# Mutating a nanobody against UbiX, one design at a time

The target was UbiX, a flavin prenyltransferase, and the binder was a nanobody of 112 residues. Every structure and every effect on binding described here was computed, and none has been tested in the laboratory.

Target sequence: MIIVSEVIVQERVITLAITGASGAIFARLALKMLDTDARVRRIHLVASDAALRVFAEELQLAGRAQLVERLLGRSSDKIVHHGQDDIGAAIASGSHLSHGMIVLPCSMGTLAGIANGLASNLIERAADVMLKERRPLVLCVRETPFNRIHLRNMQLAAEAGATIYPVIPTFYNHPQSVEDIARNFVHRVLAHIDLPQAGAYEWKPED

Starting nanobody: EVQLVESGGGLVQAGGSLRLSCVASGITSSLDYMAWYRQPPGNERDWVATIDGDSTYYADSVKGRFTVSRDNAKNTLYLQMNSLEPEDTATYYCWDWWRDIWGQGTLVTVSS

Backbone model:
């Protein structure tokens, strides 16, 4: 193994889509971890109209102008945010290189659109591109209980190549806070797009 | 339960300095990811500076003049503001990113 320790090539382009806003800490933390990751060059951020309406109420946003600063807590040159109506955005094209896409949280409506190839907005179209190009797509579904339609749509999306990663807390890593729960979840999600995070918990098999 | 209280604002001449403090109460956890925002009269609240662990970030308009720092033993976030300009006149708020809570603000007025 040859270690080239002095240069990190910043190559990754990641799409982060947000389709539900309640308990937005998971999406905010994913954005923060992607932004601080030296391997990541560009982040395409898309919030659904439903997510924006909740953000407007909960975060008192006057539109998309300050979305990044309020989600991230600072500005960043890595982040480009798009409206879900912006069908001309680069992420809507297979010729645009995107190395991974996360939908966090993924609403059941967005899941259905992706699973059935509707491509009816930018989030669904970007996901459709990831599937047709055989690129990593993680759908962090949030719903309980699941009905049979939800389960069928998850099976369809998984068969098409998506990872279905429900927003379910874990306790084997002994979380001490809601923040620990969120961090552990997002670490696992990022690993599924080949961005393992420093300090991620590893379960030891001897135990 | 968790509260943020800013202090240190006041009237200062252009070119002067002020140090703002933000004291967190109602918790014992560290001030891991904290920010300063400001709201100029009649305008939207704008991001100023952020501290995330050992890393600091600044809006272009304040870079080189403002310094954010933290004293975890006192649960206090600081904003050192040097070379103040009339355009820095605003109510300054501290913000806890994890908990999404704001202080009540402290007014800074920079006169020419």
């Amino acid at each position: 193994m040859i270690i080239v320790s002095e240069v990190i090539v910043q190559e990754r382009v990641i799409t982060l889509a947000i389709t539900g806003a309640s308990g937005a800490i998971f999406a905010r933390l994913a954005l923060k971890m992607l932004d601080t990751d030296a391997r990541v060059r560009r982040i395409h951020l898309v919030a659904s109209d439903a997510a924006l309406r909740v953000f407007a109420e909960e975060l008192q946003l006057a539109g998309r102008a300050q979305l990044v600063e309020r989600l991230l807590g600072r500005s960043s040159d890595k982040i480009v945010h798009h409206g879900q109506d912006d069908i001309g955005a680069a992420i809507a094209s297979g010729s645009h290189l995107s190395h991974g896409m996360i939908v966090l949280p993924c609403s059941m409506g967005t899941l259905a659109g992706i699973a059935n190839g509707l491509a009816s907005n930018l989030i669904e179209r970007a996901a459709d591109v990831m599937l047709k190009e055989r690129r990593p797509l993680v759908l962090c579904v949030r719903e309980t209980p699941f009905n049979r339609i939800h389960l069928r749509n998850m099976q369809l999306a998984a068969e098409a190549g998506a990872t279905i990663y429900p927003v379910i807390p874990t306790f084997y890593n002994h979380p001490q806070s809601v923040e620990d729960i969120a961090r552990n979840f997002v670490h696992r999600v990022l690993a599924h797009i080949d961005l393992p995070q420093a300090g991620a918990y590893e379960w030891k098999p001897e135990d | 339960e968790v509260q943020l209280v800013e202090s240190g604002g006041g009237l200062v001449q252009a070119g002067g300095s002020l140090r703002l403090s933000c004291v967190a109460s109602g918790i014992t956890s560290s001030l891991d990811y904290m920010a300063w925002y400001r709201q100029p009269p009649g305008n939207e609240r704008d991001w100023v500076a952020t501290i995330d662990g050992d890393s600091t970030y600044y809006a272009d308009s304040v870079k080189g003049r403002f310094t954010v720092s933290r004293d975890n033993a006192k649960n206090t976030l600081y904003l050192q503001m040097n070379s103040l300009e009339p355009e820095d006149t605003a109510t300054y708020y501290c913000w806890d990113w994890w908990r999404d809570i704001w202080g009540q603000g402290t007014l800074v007025t920079v006169s020419s």

Numbering runs sequentially along each chain and follows no antibody scheme. The site on UbiX combined helical residues, including Arg28, Leu29, Lys32, Leu71, Leu72 and Glu179, with a loop running from Gly73 to Ser75. In the starting nanobody, Trp97 and Trp98 of CDR3 lay against the helices, while Tyr33 of CDR1 and Thr50 and Tyr57 of CDR2 reached the loop. This nanobody served as the first running best.

## 1. Tyrosine 33 and tryptophan 98 to phenylalanine

Mutating both tyrosine 33 and tryptophan 98 to phenylalanine gave a far poorer predicted binder than the start. Phe33 still rested on the target's Lys32 but, lacking a hydroxyl, lost the hydrogen bonds to Arg74 and the Leu72 backbone. The binder's Trp97 also lost its bond to that backbone. Phe98 kept tryptophan's packing partners, which suggests, without proving, that position 33 caused the decline.

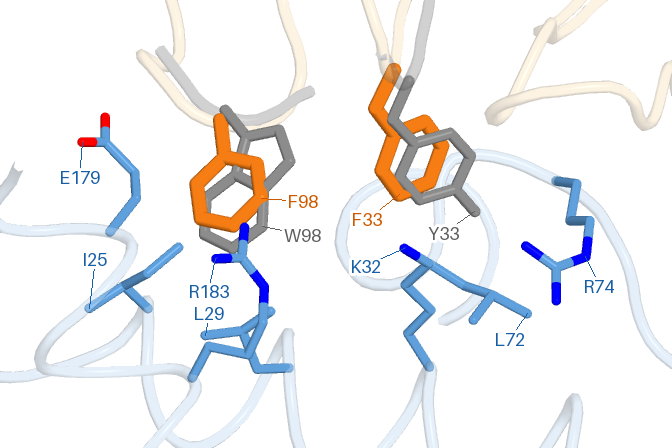
Tryptophan 98 and tyrosine 33 to phenylalanine, with old side chains gray, new ones orange, and target residues including Leu29, Lys32, Leu72 and Arg74 blue. Dashes in these pictures mark polar contacts in a single prediction; the text follows the consensus of the predictions, so the two can differ.

## 2. Tryptophan 98 to tyrosine, aspartate 100 to alanine

With tryptophan 98 changed to tyrosine and aspartate 100 to alanine, both in CDR3, the nanobody was more likely to bind, by the model, and became the running best. Tyr98 stayed on the target's Leu29, gave up Ile25, Glu179 and Arg183, and formed a hydrogen bond to Lys32. Position 100 only grazed the target before and after.

The framework adjusted too: Tyr37 moved its hydrogen bond from the backbone of the target's Glu69 to that of Arg70 and settled against Leu61. Since the mutations came together, neither could take sole credit.

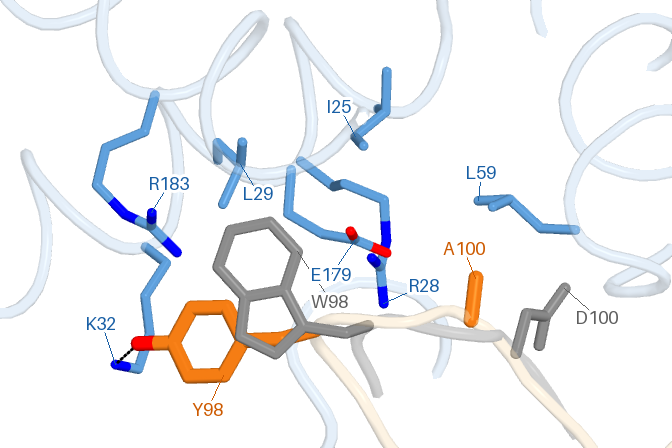
Tryptophan 98 to tyrosine and aspartate 100 to alanine, with the target's Arg28, Leu29, Lys32 and Leu59.

## 3. Tyrosine 98 to phenylalanine

Changing tyrosine 98 to phenylalanine made a much poorer predicted binder than design 2. The ring left the target's Leu29 for Ile25 and Glu179, and the hydrogen bond to Lys32 disappeared. Only a hydroxyl had been removed, so that group probably helped hold the ring in a favorable position.

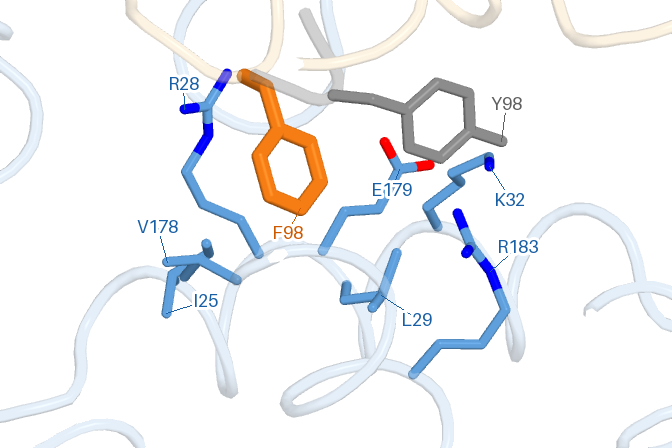
Tyrosine 98 to phenylalanine among the target's Ile25, Leu29, Lys32 and Glu179.

## 4. Tryptophan 97 to phenylalanine

The mutation of tryptophan 97 to phenylalanine left the design far less likely to bind, by the model. Trp97 had nestled against the target's Arg28, Leu29, Lys32 and Leu72, hydrogen bonding to the Leu71 and Leu72 backbones and, through its own backbone, to Arg28. Phe97 kept much of the packing but none of those bonds. Its smaller ring lacks the indole NH that can donate to a backbone carbonyl.

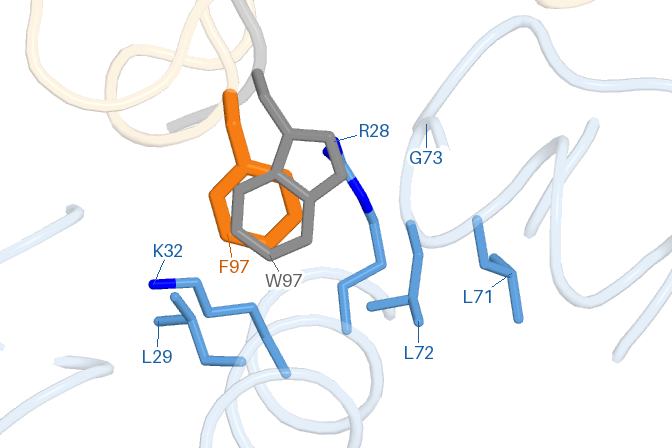
Tryptophan 97 to phenylalanine beside the target's Arg28, Leu29, Lys32, Leu71 and Leu72.

## 5. Tryptophan 97 to glutamate

Taking tryptophan 97 to glutamate also produced a far poorer predicted binder. Glu97 formed a salt bridge with the target's Arg28 but abandoned tryptophan's other partners. The nanobody shifted, and its Tyr33 lost hold of the target's Lys32, Leu72 and Arg74. A complementary charge apparently could not replace a broad aromatic surface.

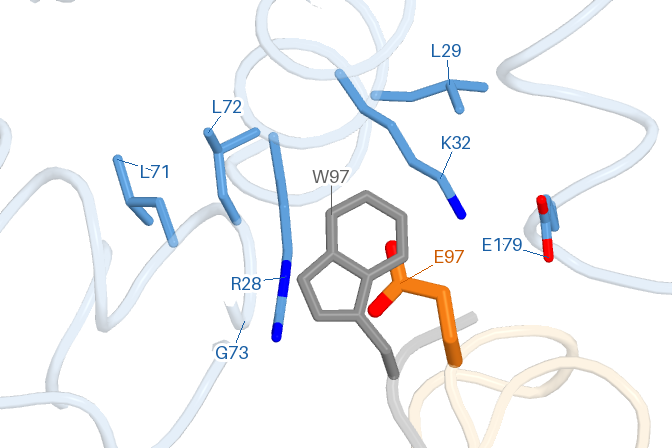
Tryptophan 97 to glutamate, with the target's Arg28, Leu29, Lys32 and Leu72.

## 6. Aspartate 52 and arginine 99 to tyrosine

When aspartate 52 in CDR2 and arginine 99 in CDR3 both became tyrosine, the model judged binding much less likely. Asp52 had only brushed the target's Lys32 and Arg74, as Arg99 had Glu179. The mutant could not be placed reliably, and those light contacts did not explain so large a drop.

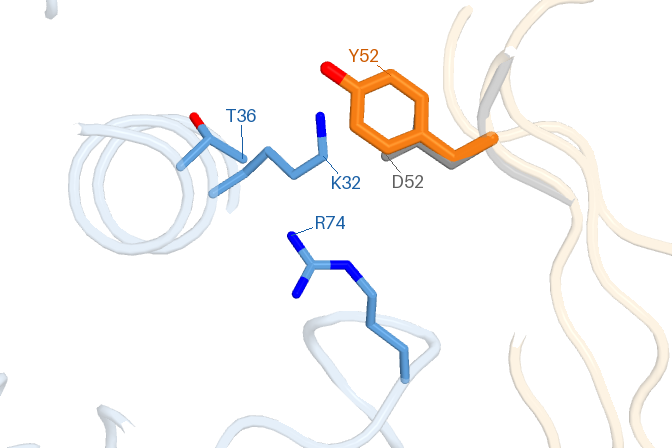
Aspartate 52 to tyrosine, laid onto the earlier design's pose near the target's Lys32, Thr36 and Arg74.

## 7. Tyrosine 57 to glycine, tyrosine 98 to asparagine

Pairing tyrosine 57 to glycine with tyrosine 98 to asparagine yielded a far poorer predicted binder. The mutations removed the rings that had lain against the target's Arg74 and Leu29, respectively. No dependable complex emerged, and either loss could have been responsible.

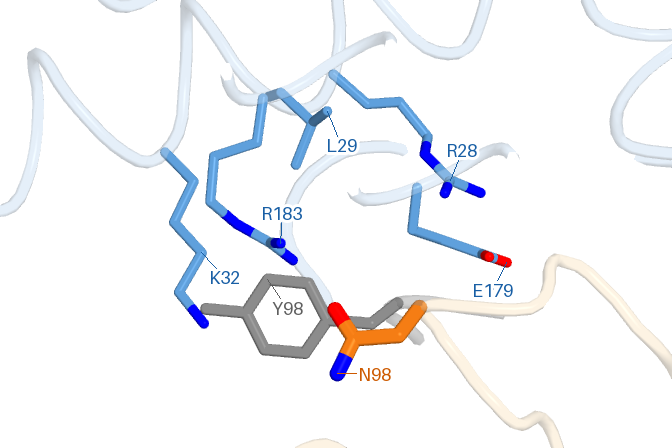
Tyrosine 98 to asparagine near the target's Arg28, Leu29 and Lys32.

## 8. Threonine 50 to isoleucine, tyrosine 57 to aspartate

The CDR2 mutations threonine 50 to isoleucine and tyrosine 57 to aspartate made binding far less likely, by the model. Isoleucine has no hydroxyl to reproduce Thr50's hydrogen bond to the backbone of the target's Gly73. Aspartate might in principle have paired with the target's Arg74, but the binding geometry was too uncertain to tell.

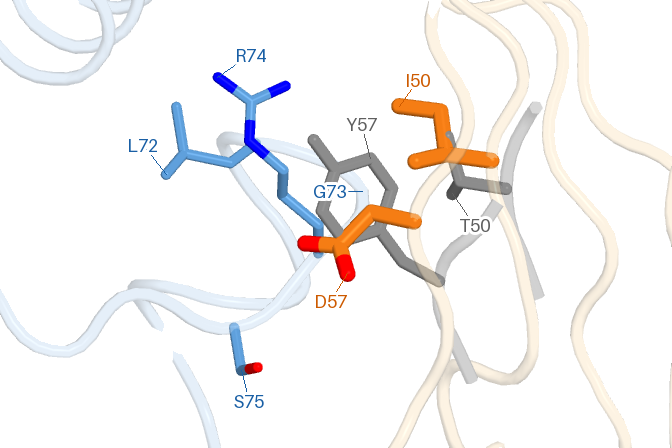
Threonine 50 to isoleucine and tyrosine 57 to aspartate along the target's Leu72, Gly73, Arg74 and Ser75.

## 9. Tyrosine 33 to arginine, tyrosine 98 to phenylalanine

This design combined tyrosine 33 to arginine with tyrosine 98 to phenylalanine and was a much poorer predicted binder, with no trustworthy placement. Phe98 had already fared badly alone. Arg33 may have added repulsion by bringing positive charge near the target's Lys32 and Arg74, though its share could not be separated.

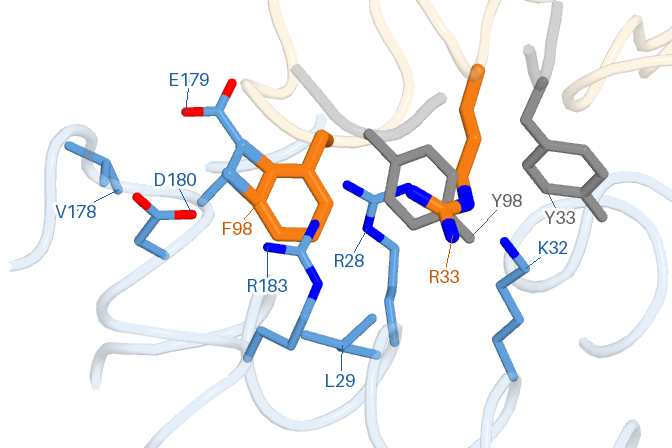
Tyrosine 98 to phenylalanine and tyrosine 33 to arginine, with the target's Arg28, Leu29, Lys32 and Glu179.

## 10. Tyrosine 57 to arginine, tryptophan 95 to valine

Mutating tyrosine 57 to arginine and CDR3's tryptophan 95 to valine left the nanobody far less likely to bind, by the model. Trp95 had leaned on the target's Arg28 and Leu61, whereas Val95 made no lasting contact. Arg57 still lay against the target's Arg74, placing like charges together. The binder's Asp52 gained a salt bridge to Arg74, which evidently did not compensate.

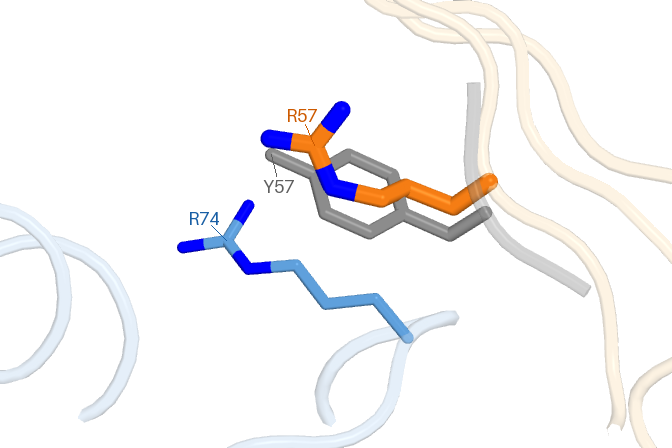
Tyrosine 57 to arginine beside the target's Arg74.

## 11. Threonine 50 to leucine

On its own, threonine 50 to leucine gave a far poorer predicted binder. As in design 8, a larger nonpolar side chain replaced the one bonded to the target's Gly73 backbone, and the complex could not be modeled with confidence. Loss of the hydroxyl, crowding of the loop, or both were plausible causes.

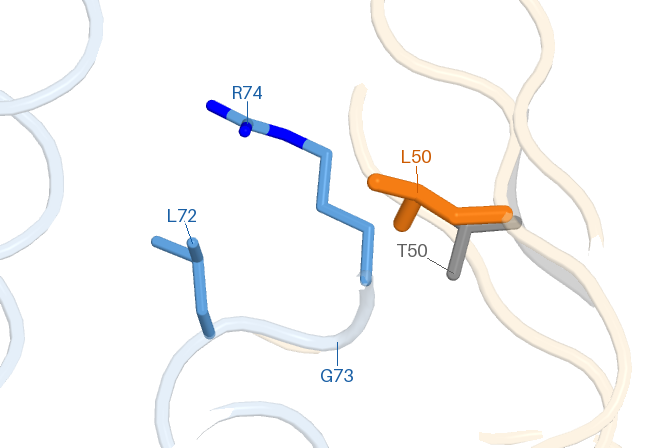
Threonine 50 to leucine next to the target's Leu72, Gly73 and Arg74.

## 12. Tyrosine 57 to asparagine

After the mutation of tyrosine 57 to asparagine, binding was much less likely, by the model. Asn57 still touched the target's Arg74, so the contacts alone did not explain the result. An aromatic ring can interact favorably with arginine's flat, charged end, and a small amide may have been a weak substitute.

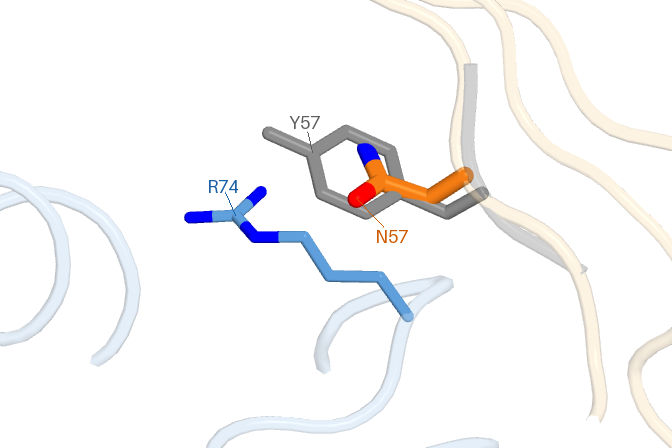
Tyrosine 57 to asparagine beside the target's Arg74.

## 13. Tyrosine 57 to arginine

Tyrosine 57 to arginine, this time alone, made a far poorer predicted binder than design 2. No reliable arrangement was found, though repulsion from the target's Arg74 would fit the outcome. Because this mutation sufficed for a large decline, design 10 said little about valine at position 95.

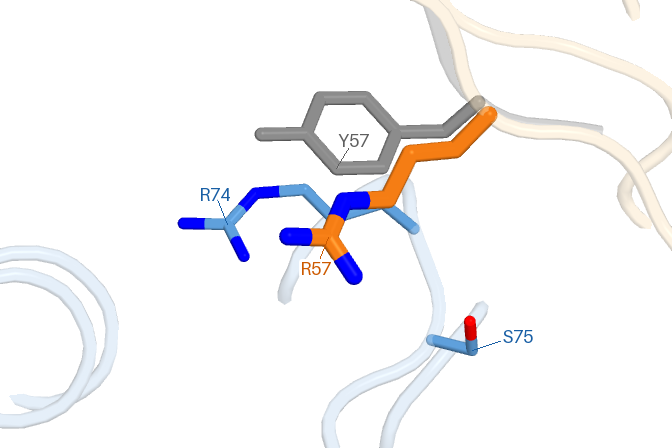
Tyrosine 57 to arginine with the target's Arg74 and Ser75.

## 14. Tryptophan 95 to methionine

Changing tryptophan 95 to methionine gave a better predicted binder, which replaced design 2 as the running best. Where tryptophan had pressed against the target's Arg28 and Leu61, Met95 merely skimmed Arg28. Meanwhile, the target's Arg74 exchanged its hydrogen bond with the binder's Tyr33 for a salt bridge with Asp52. A slimmer, flexible side chain may have let the interface settle, but Met95's own contacts did not account for the gain.

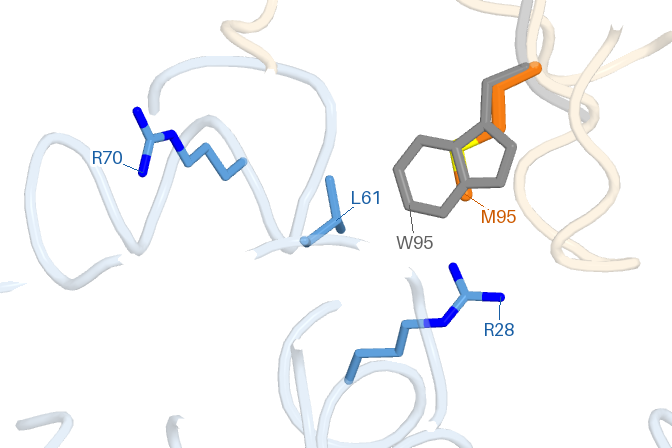
Tryptophan 95 to methionine among the target's Arg28, Leu61 and Arg70.

## 15. Aspartate 52 to threonine

With aspartate 52 mutated to threonine, the nanobody was less likely to bind than design 14, by the model. Neutral Thr52 lost the salt bridge to the target's Arg74 and found no stable partner. The binder's Tyr33 regained its hydrogen bond to Arg74, which seemingly was worth less than the charge pair.

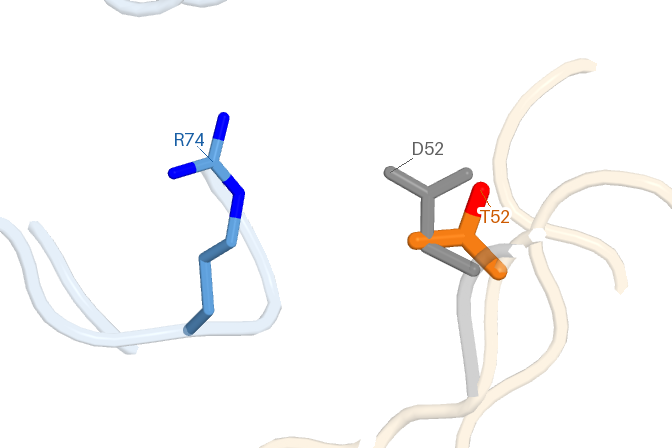
Aspartate 52 to threonine near the target's Arg74.

## 16. Arginine 99 to tyrosine

Mutating arginine 99 to tyrosine produced a poorer predicted binder than design 14. Tyr99 preserved the packing against the target's Glu179 and added both packing and a hydrogen bond with Ser177. The extra contacts did not explain the decline, but arginine's positive charge may have suited the nearby glutamate better.

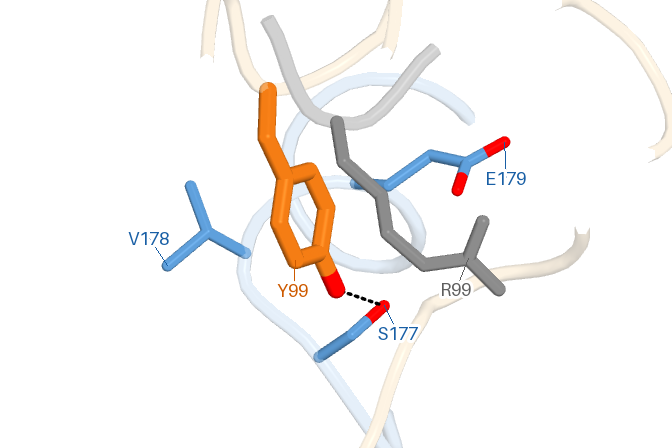
Arginine 99 to tyrosine beside the target's Ser177, Val178 and Glu179.

## The resulting nanobody and what UbiX favors

Design 14 was the best overall, carrying tryptophan 95 to methionine, tryptophan 98 to tyrosine and aspartate 100 to alanine. It was a far better predicted binder than the start, with a confidently modeled interface.

Final nanobody: EVQLVESGGGLVQAGGSLRLSCVASGITSSLDYMAWYRQPPGNERDWVATIDGDSTYYADSVKGRFTVSRDNAKNTLYLQMNSLEPEDTATYYCMDWYRAIWGQGTLVTVSS

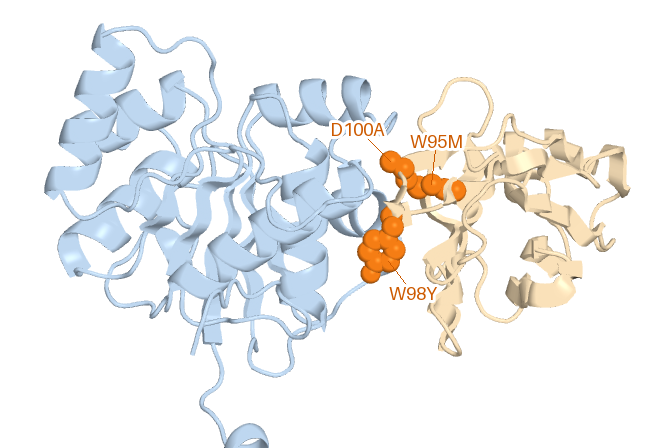
The whole final complex, with UbiX pale blue, the nanobody pale orange, and side chains that differ from the start as orange spheres.

Against the UbiX helices, the predictions favor aromatic side chains that can also hydrogen bond. The binder's Trp97 covered Arg28, Leu29 and Lys32 while bonding to the Leu71 and Leu72 backbones, and its Tyr98 linked Leu29 with Lys32. Along the target's loop, they favor a small hydroxyl side chain at binder position 50 for Gly73, with an acid at 52 and tyrosine at 57 for Arg74. They also prefer methionine to tryptophan at 95 and arginine to tyrosine at 99.

The binder's Tyr33 appears worth keeping, although it was never mutated alone. Framework residues such as Tyr37, Trp47 and Trp102 supported the interface but were not varied. The predictions argue against stripping polar groups from the central rings, putting nonpolar bulk at position 50, or facing the target's Arg74 with another positive charge.